Interviewer: The binder covers a surface of strands and loops, mixing methionines and aromatic rings with charged side chains. The target is a TfoX N-terminal domain-containing protein from Euzebya, possibly just one domain: MGEKGARLTADATARAEQLVEEWQPLGPVTSKKMFGGHGIFHDGSMFGMVDSKADVFLKARGEDSRVFEDAGSTKHGRMPYWSVPPTVADDEALLREWAQHAIDGIDR

The starting minibinder is: MSFEDMSPAQKRAYLRVLEELEEIVERRGPRISRRAINKIEDKIDILYWALGGGDERIDERLDRLEARVERARRRR

Folding the sequences together gives this model.
Amino acid sequence: MGEKGARLTADATARAEQLVEEWQPLGPVTSKKMFGGHGIFHDGSMFGMVDSKADVFLKARGEDSRVFEDAGSTKHGRMPYWSVPPTVADDEALLREWAQHAIDGIDR
Amino acid sequence: MSFEDMSPAQKRAYLRVLEELEEIVERRGPRISRRAINKIEDKIDILYWALGGGDERIDERLDRLEARVERARRRR
Repeated sequence: MGEKGARLTADATARAEQLVEEWQPLGPVTSKKMFGGHGIFHDGSMFGMVDSKADVFLKARGEDSRVFEDAGSTKHGRMPYWSVPPTVADDEALLREWAQHAIDGIDR
Repeated sequence: MSFEDMSPAQKRAYLRVLEELEEIVERRGPRISRRAINKIEDKIDILYWALGGGDERIDERLDRLEARVERARRRR
């Protein structure tokens, strides 16, 4: 892995660890390293991901995706995971609210 | 990282997971519990993340599997 690739991987790992720590008020939040980044889980169900560029995506299906679409988020390929705009991603409290929205949708 | 960056061994491991999910969904059909559906959907999402866009036939398999699971979820 080249120097740029190794730095991006380390940034993604740091971001995932930061989010797990910051999102503990939402319940049992954990992360798991995967090919391509990190999956973020609440009580064993995946609701978020951090890709190799350290970009954050949150899960939303059906009506729940409206919040993301209205904010200009884009869907990650064929998955029900949506990008988080920089203004949200850089605001710890707002990002936590969006993460709670994703968690609320897990069993819907 | 992308499908093209993945080692042959990693590709085979993910493809084995895809095959296992296809069999589980086929055998259980309409009897898949809500909790099992959630876990299967998480694995499908991981497979899209790892394998998606790399091979048209794999993408078609994933799309078919997701559609079957989506129908099962709607019935629950």

Designer: All the structures and binding effects here are predicted, not measured. Each mutant alters the binder and is compared with the running best, initially the starting design.

Interviewer: Asp42 packs against target Met46, hydrogen-bonds to its backbone and forms a salt bridge with target Lys59. Is binding gained or reduced with leucine in place of Asp42?

Designer: Reduced, in the prediction. Leucine reaches target Phe41, but that apparently cannot repay the lost polar contacts.

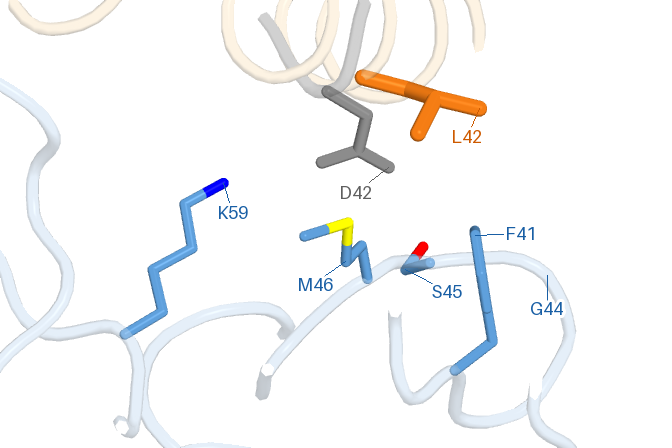
Leucine in place of Asp42 near target Phe41, Met46 and Lys59, with the old side chain gray, the new orange and target residues blue. The close-ups each come from a single predicted structure, whose polar contacts are dashed; the text follows the consensus of the predictions, so the two can differ.

Interviewer: Gly52, in a loop, has no steady target contact. Does glutamine in place of Gly52 make a better binder?

Designer: Yes, a predicted improvement, and it becomes the running best. The amide hydrogen-bonds to target His76 and the backbone of target Arg78, probably anchoring the loop.

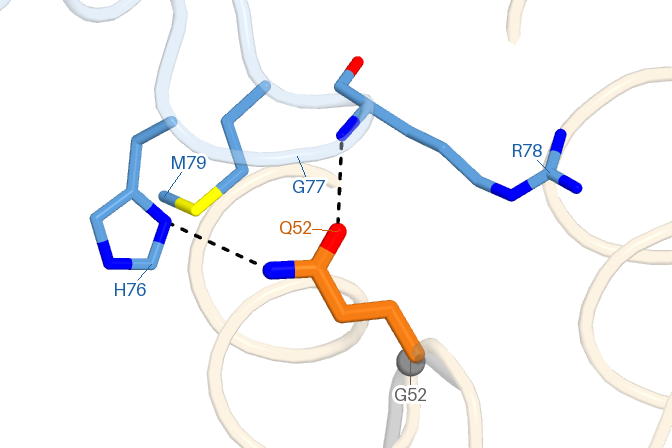
Glutamine in place of Gly52, near target His76, Arg78 and Met79.

Interviewer: Arg34 now only grazes target Asp107 and Arg108. Rate tyrosine in place of Arg34.

Designer: Neutral, the prediction suggests. Tyrosine rests against target Asp107 and hydrogen-bonds to its backbone, with no evident benefit, so arginine stays.

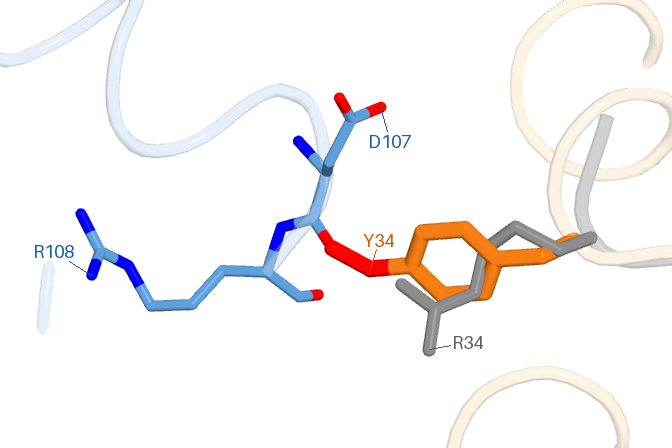
Tyrosine in place of Arg34, near target Asp107 and Arg108.

Interviewer: Asp42 still contacts target Met46 and Lys59. Is binding gained or reduced with threonine in place of Asp42?

Designer: Gained, by a large predicted margin, making this the running best. Like leucine, threonine gives up the salt bridge and packs against target Phe41, but it keeps the hydrogen bond to the Met46 backbone. Offering both a methyl and a hydroxyl probably explains the difference.

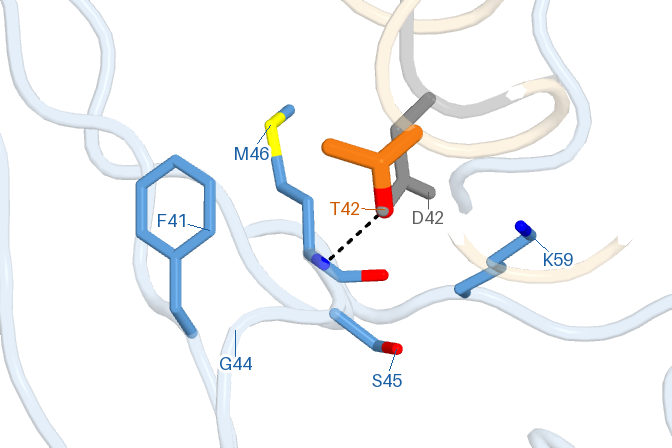
Threonine in place of Asp42, near target Phe41, Met46 and Lys59.

Interviewer: Asp45 pairs with target Lys59 and hydrogen-bonds to target Tyr81, while Asp63 pairs with target Arg78. Does isoleucine in place of Asp45, with glutamate in place of Asp63, improve the binder?

Designer: No, it is predicted to be much worse. Isoleucine lies against target Met49, Met79 and Tyr81, and glutamate hardly reaches Arg78. Losing both aspartates' salt bridges is a plausible cause, though this mutant cannot divide the blame.

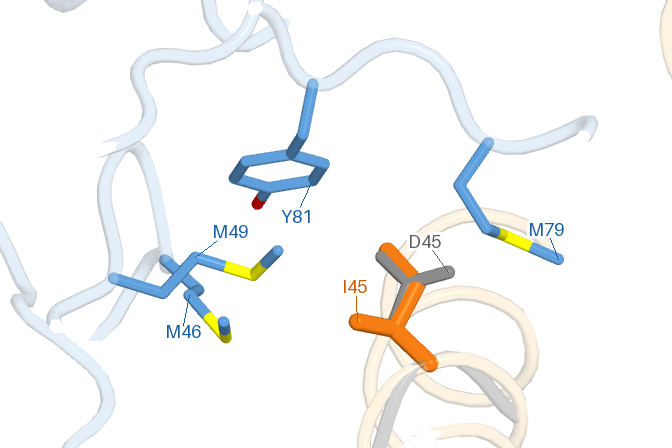
Isoleucine in place of Asp45 near target Met49, Met79 and Tyr81, with the old binder laid onto the new pose.

Interviewer: Tyr48 leans on target Arg78 and Met79. How do you rate methionine in place of Tyr48?

Designer: Most likely neutral for predicted binding. Methionine covers the same residues, so the ring seems dispensable. Tyrosine stays.

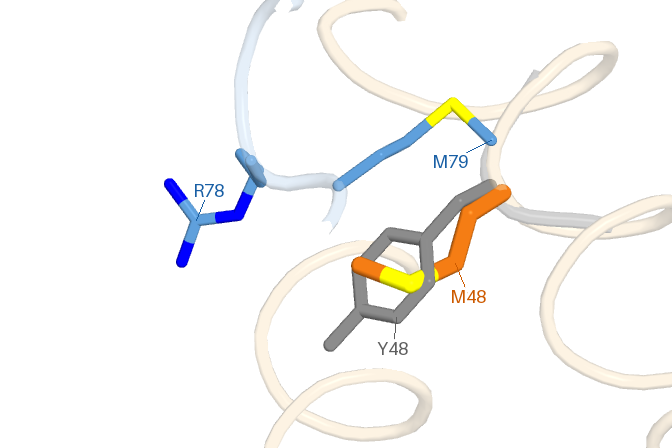
Methionine in place of Tyr48, near target Arg78 and Met79.

Interviewer: Glu41 forms a salt bridge with target Arg61. Is binding gained or reduced with glutamine in place of Glu41?

Designer: Neither; computed binding is about the same. Glutamine hydrogen-bonds to that arginine, which seems to serve as well as a charge. Glutamate stays.

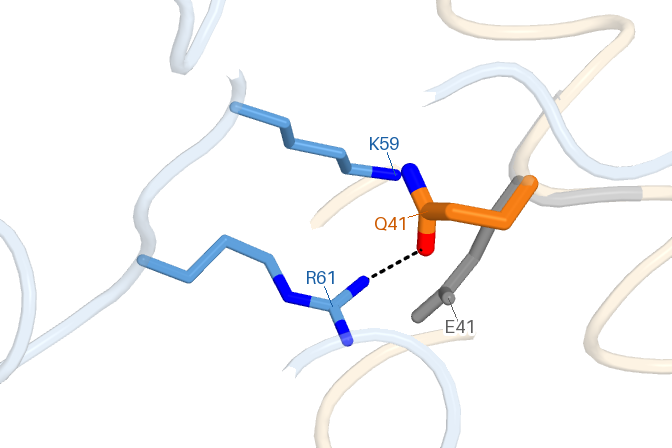
Glutamine in place of Glu41, near target Lys59 and Arg61.

Interviewer: Ser2 has no steady target contact, and Glu66 only brushes target Arg61. Do proline in place of Ser2 and alanine in place of Glu66 make a better binder?

Designer: Yes, they are predicted to, and both join the running best. Proline and binder Met6 pack against target Phe35, while binder Met1 lets go of it. Alanine makes no lasting contact. Nonpolar cover for that ring may help, but neither mutation can be credited alone.

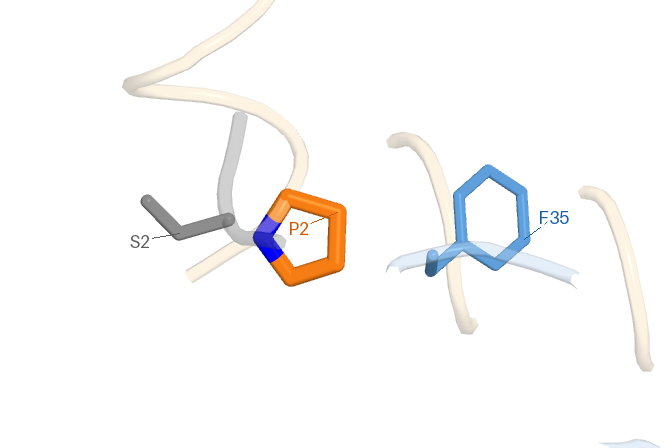
Proline in place of Ser2, near target Phe35.

Interviewer: Leu62, in the third helix, makes no steady contact with the target. Rate alanine in place of Leu62.

Designer: Harmful, according to the prediction. Alanine makes none either, yet binder Pro2 and Met6 leave target Phe35, and binder Gln52 loses its bond to the target Arg78 backbone. Perhaps leucine supports the binder's own fold, so it stays.

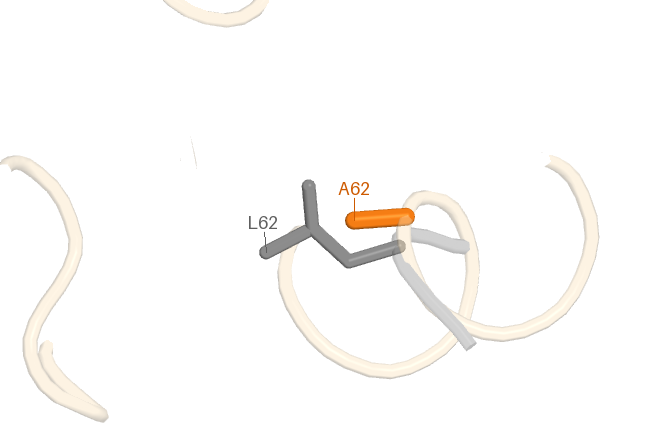
Alanine in place of Leu62, with no target residue close enough to draw.

Interviewer: Met6 sits against target Phe35, and Glu70 grazes target Arg61. Is binding gained or reduced with leucine in place of Met6 and arginine in place of Glu70?

Designer: Neither, as modelled, so the running best stands. Leucine loses touch with Phe35. Arginine hydrogen-bonds to the backbone of target Arg108 and lies against Arg61, bringing like charges together.

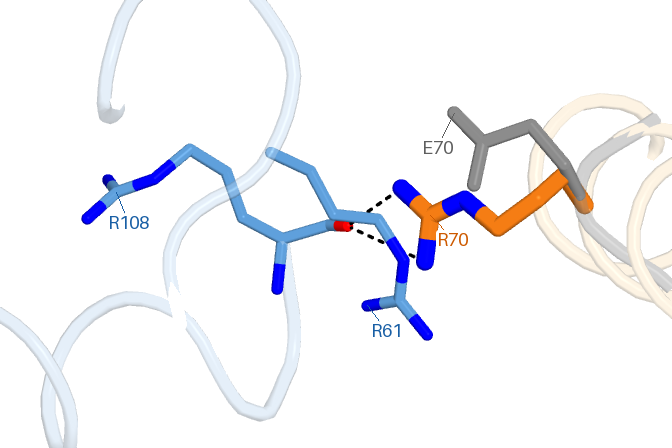
Arginine in place of Glu70, near target Arg61 and Arg108.

Interviewer: Does arginine in place of Glu70 alone, at that glancing contact with target Arg61, improve the binder?

Designer: No, predicted binding hardly differs. Arginine makes the same new contacts, while binder Arg73 stops packing against Arg61, so one arginine may simply substitute for another. The comparison also suggests that the Met6 mutation costs little.

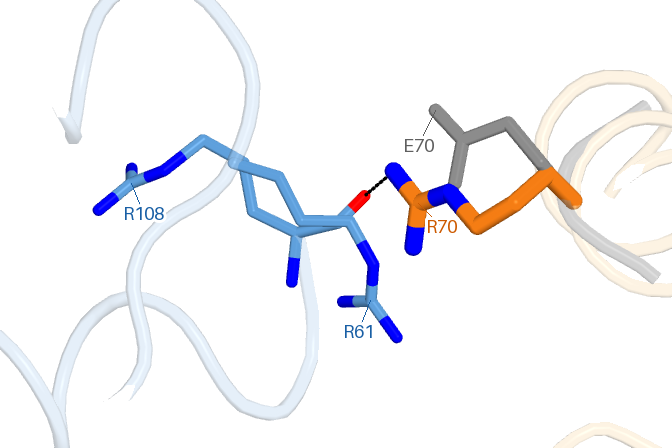
Arginine in place of Glu70 as a single mutation, near target Arg61 and Arg108.

Interviewer: Asp45 still holds target Lys59 and Tyr81. Rate tyrosine in place of Asp45.

Designer: Very harmful, in the prediction. The ring packs against target Met46, Met79, Pro80 and Tyr81, but the pose shifts and binder Thr42 loses its contacts. As with isoleucine, added packing appears a poor exchange for the carboxylate's salt bridge and hydrogen bond.

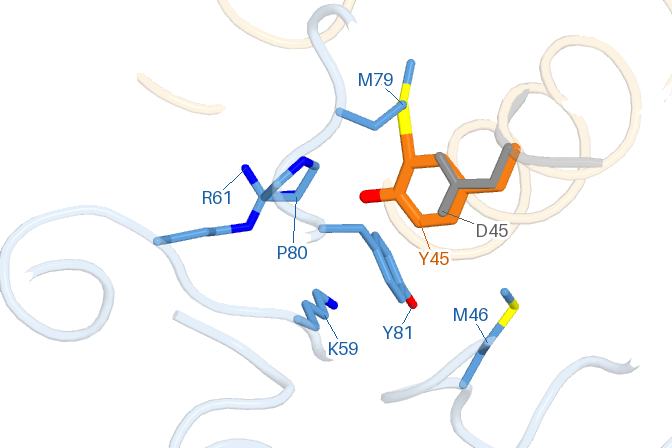
Tyrosine in place of Asp45 near target Met46, Lys59, Met79 and Tyr81, with the old binder laid onto the new pose.

Interviewer: Asp63 forms a salt bridge with target Arg78. Is binding gained or reduced with tryptophan in place of Asp63?

Designer: Sharply reduced, as computed. Tryptophan finds no steady partner, and binder Gln52 loses its bond to target His76. The glutamate mutant also lacks this salt bridge, so aspartate's charge and length may both matter.

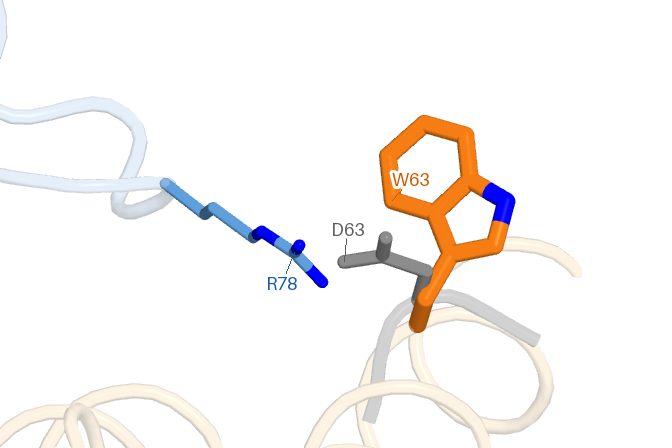
Tryptophan in place of Asp63, near target Arg78.

Interviewer: Gln52 hydrogen-bonds to target His76 and the Arg78 backbone, and touches target Met79. Does phenylalanine in place of Gln52 make a better binder?

Designer: No, a far worse one is predicted. The ring rests on Arg78 but cannot replace the amide's hydrogen bonds. With the glycine comparison, this suggests the site rewards polar reach more than bulk.

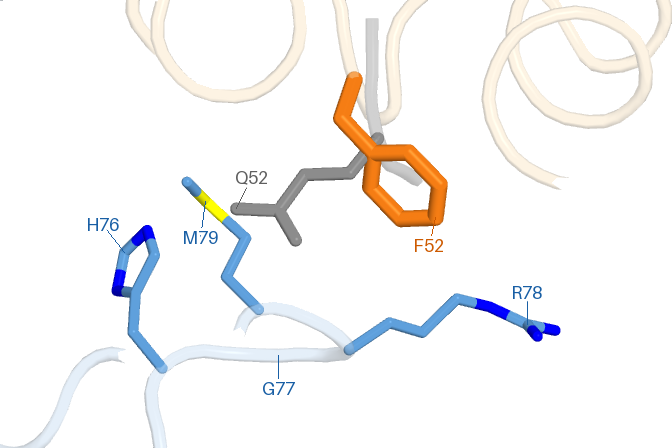
Phenylalanine in place of Gln52, near target His76, Arg78 and Met79.

Interviewer: Ile32 has no steady target contact, and Glu70 still skims target Arg61. Rate leucine in place of Ile32 with arginine in place of Glu70.

Designer: Neutral, by the prediction, and neither is kept. Leucine also stays clear of the target, while arginine again meets target Arg61 and the Arg108 backbone, apparently just taking over from binder Arg73.

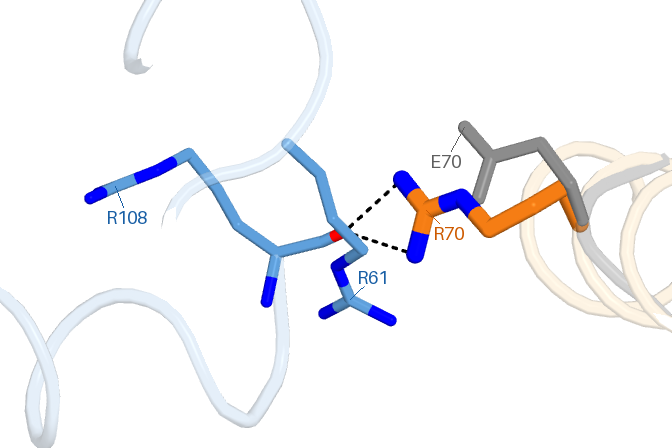
Arginine in place of Glu70 in this double mutant, near target Arg61 and Arg108.

Interviewer: Glu41 pairs with target Arg61, and Trp49 nestles among target residues including Met34, Phe35, Met46, Met49 and Met79. Is binding gained or reduced with aspartate in place of Glu41 and methionine in place of Trp49?

Designer: Neither; it is expected to stay about level, so neither is kept. Aspartate pairs with both target Lys59 and Arg61. The new methionine touches the same target methionines but misses Phe35. Both mutations may be tolerated, or one may offset the other.

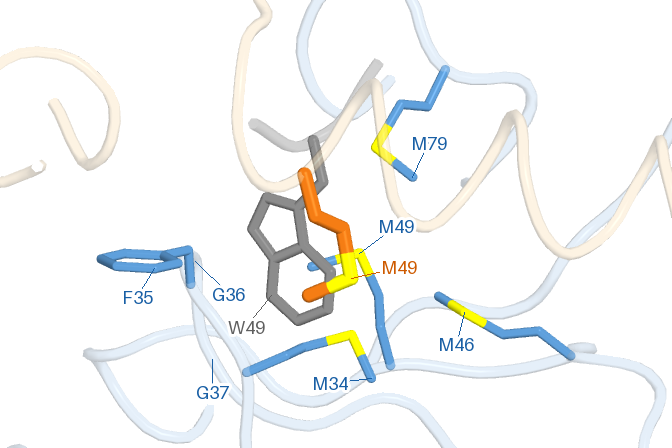
Methionine in place of Trp49, near target Met34, Phe35, Met46, Met49 and Met79.

Interviewer: Which design is best overall?

Designer: The one carrying Pro2, Thr42, Gln52 and Ala66. It is predicted to bind far better than the start, and its interface is modelled with confidence: MPFEDMSPAQKRAYLRVLEELEEIVERRGPRISRRAINKIETKIDILYWALQGGDERIDERLDRLAARVERARRRR

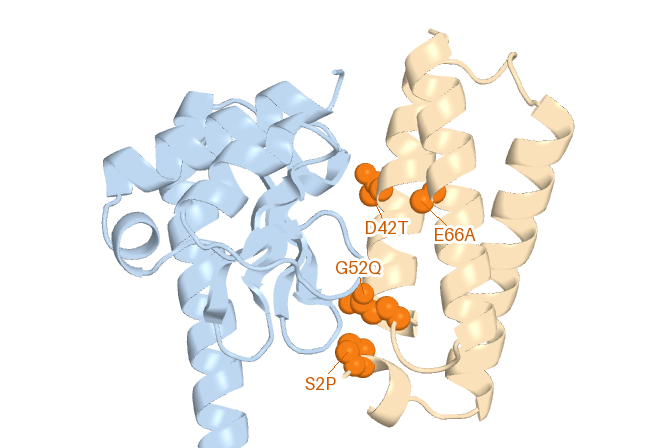
The whole final complex, with the target pale blue, the binder pale orange and side chains that differ from the start as orange spheres.

Interviewer: What does this target want from a binder?

Designer: The predictions favor precisely placed polar groups around a nonpolar center. On the binder, that means Thr42 for target Phe41 and the Met46 backbone, Asp45 for target Lys59 and Tyr81, Gln52 for target His76 and the Arg78 backbone, and Asp63 for that arginine's charge.

Binder Trp49 fills the methionine-rich patch, while Pro2, Met6, Tyr14, Ile46 and Ala50 surround target Phe35. Binder position 48 accepts tyrosine or methionine, position 41 accepts glutamate or glutamine, and the mutations at 34 and 70 bring no predicted gain.

The predictions argue against trimming binder Leu62 to alanine, and against trading the polar groups at binder positions 42, 45, 52 and 63 for hydrophobic bulk, even where it adds packing.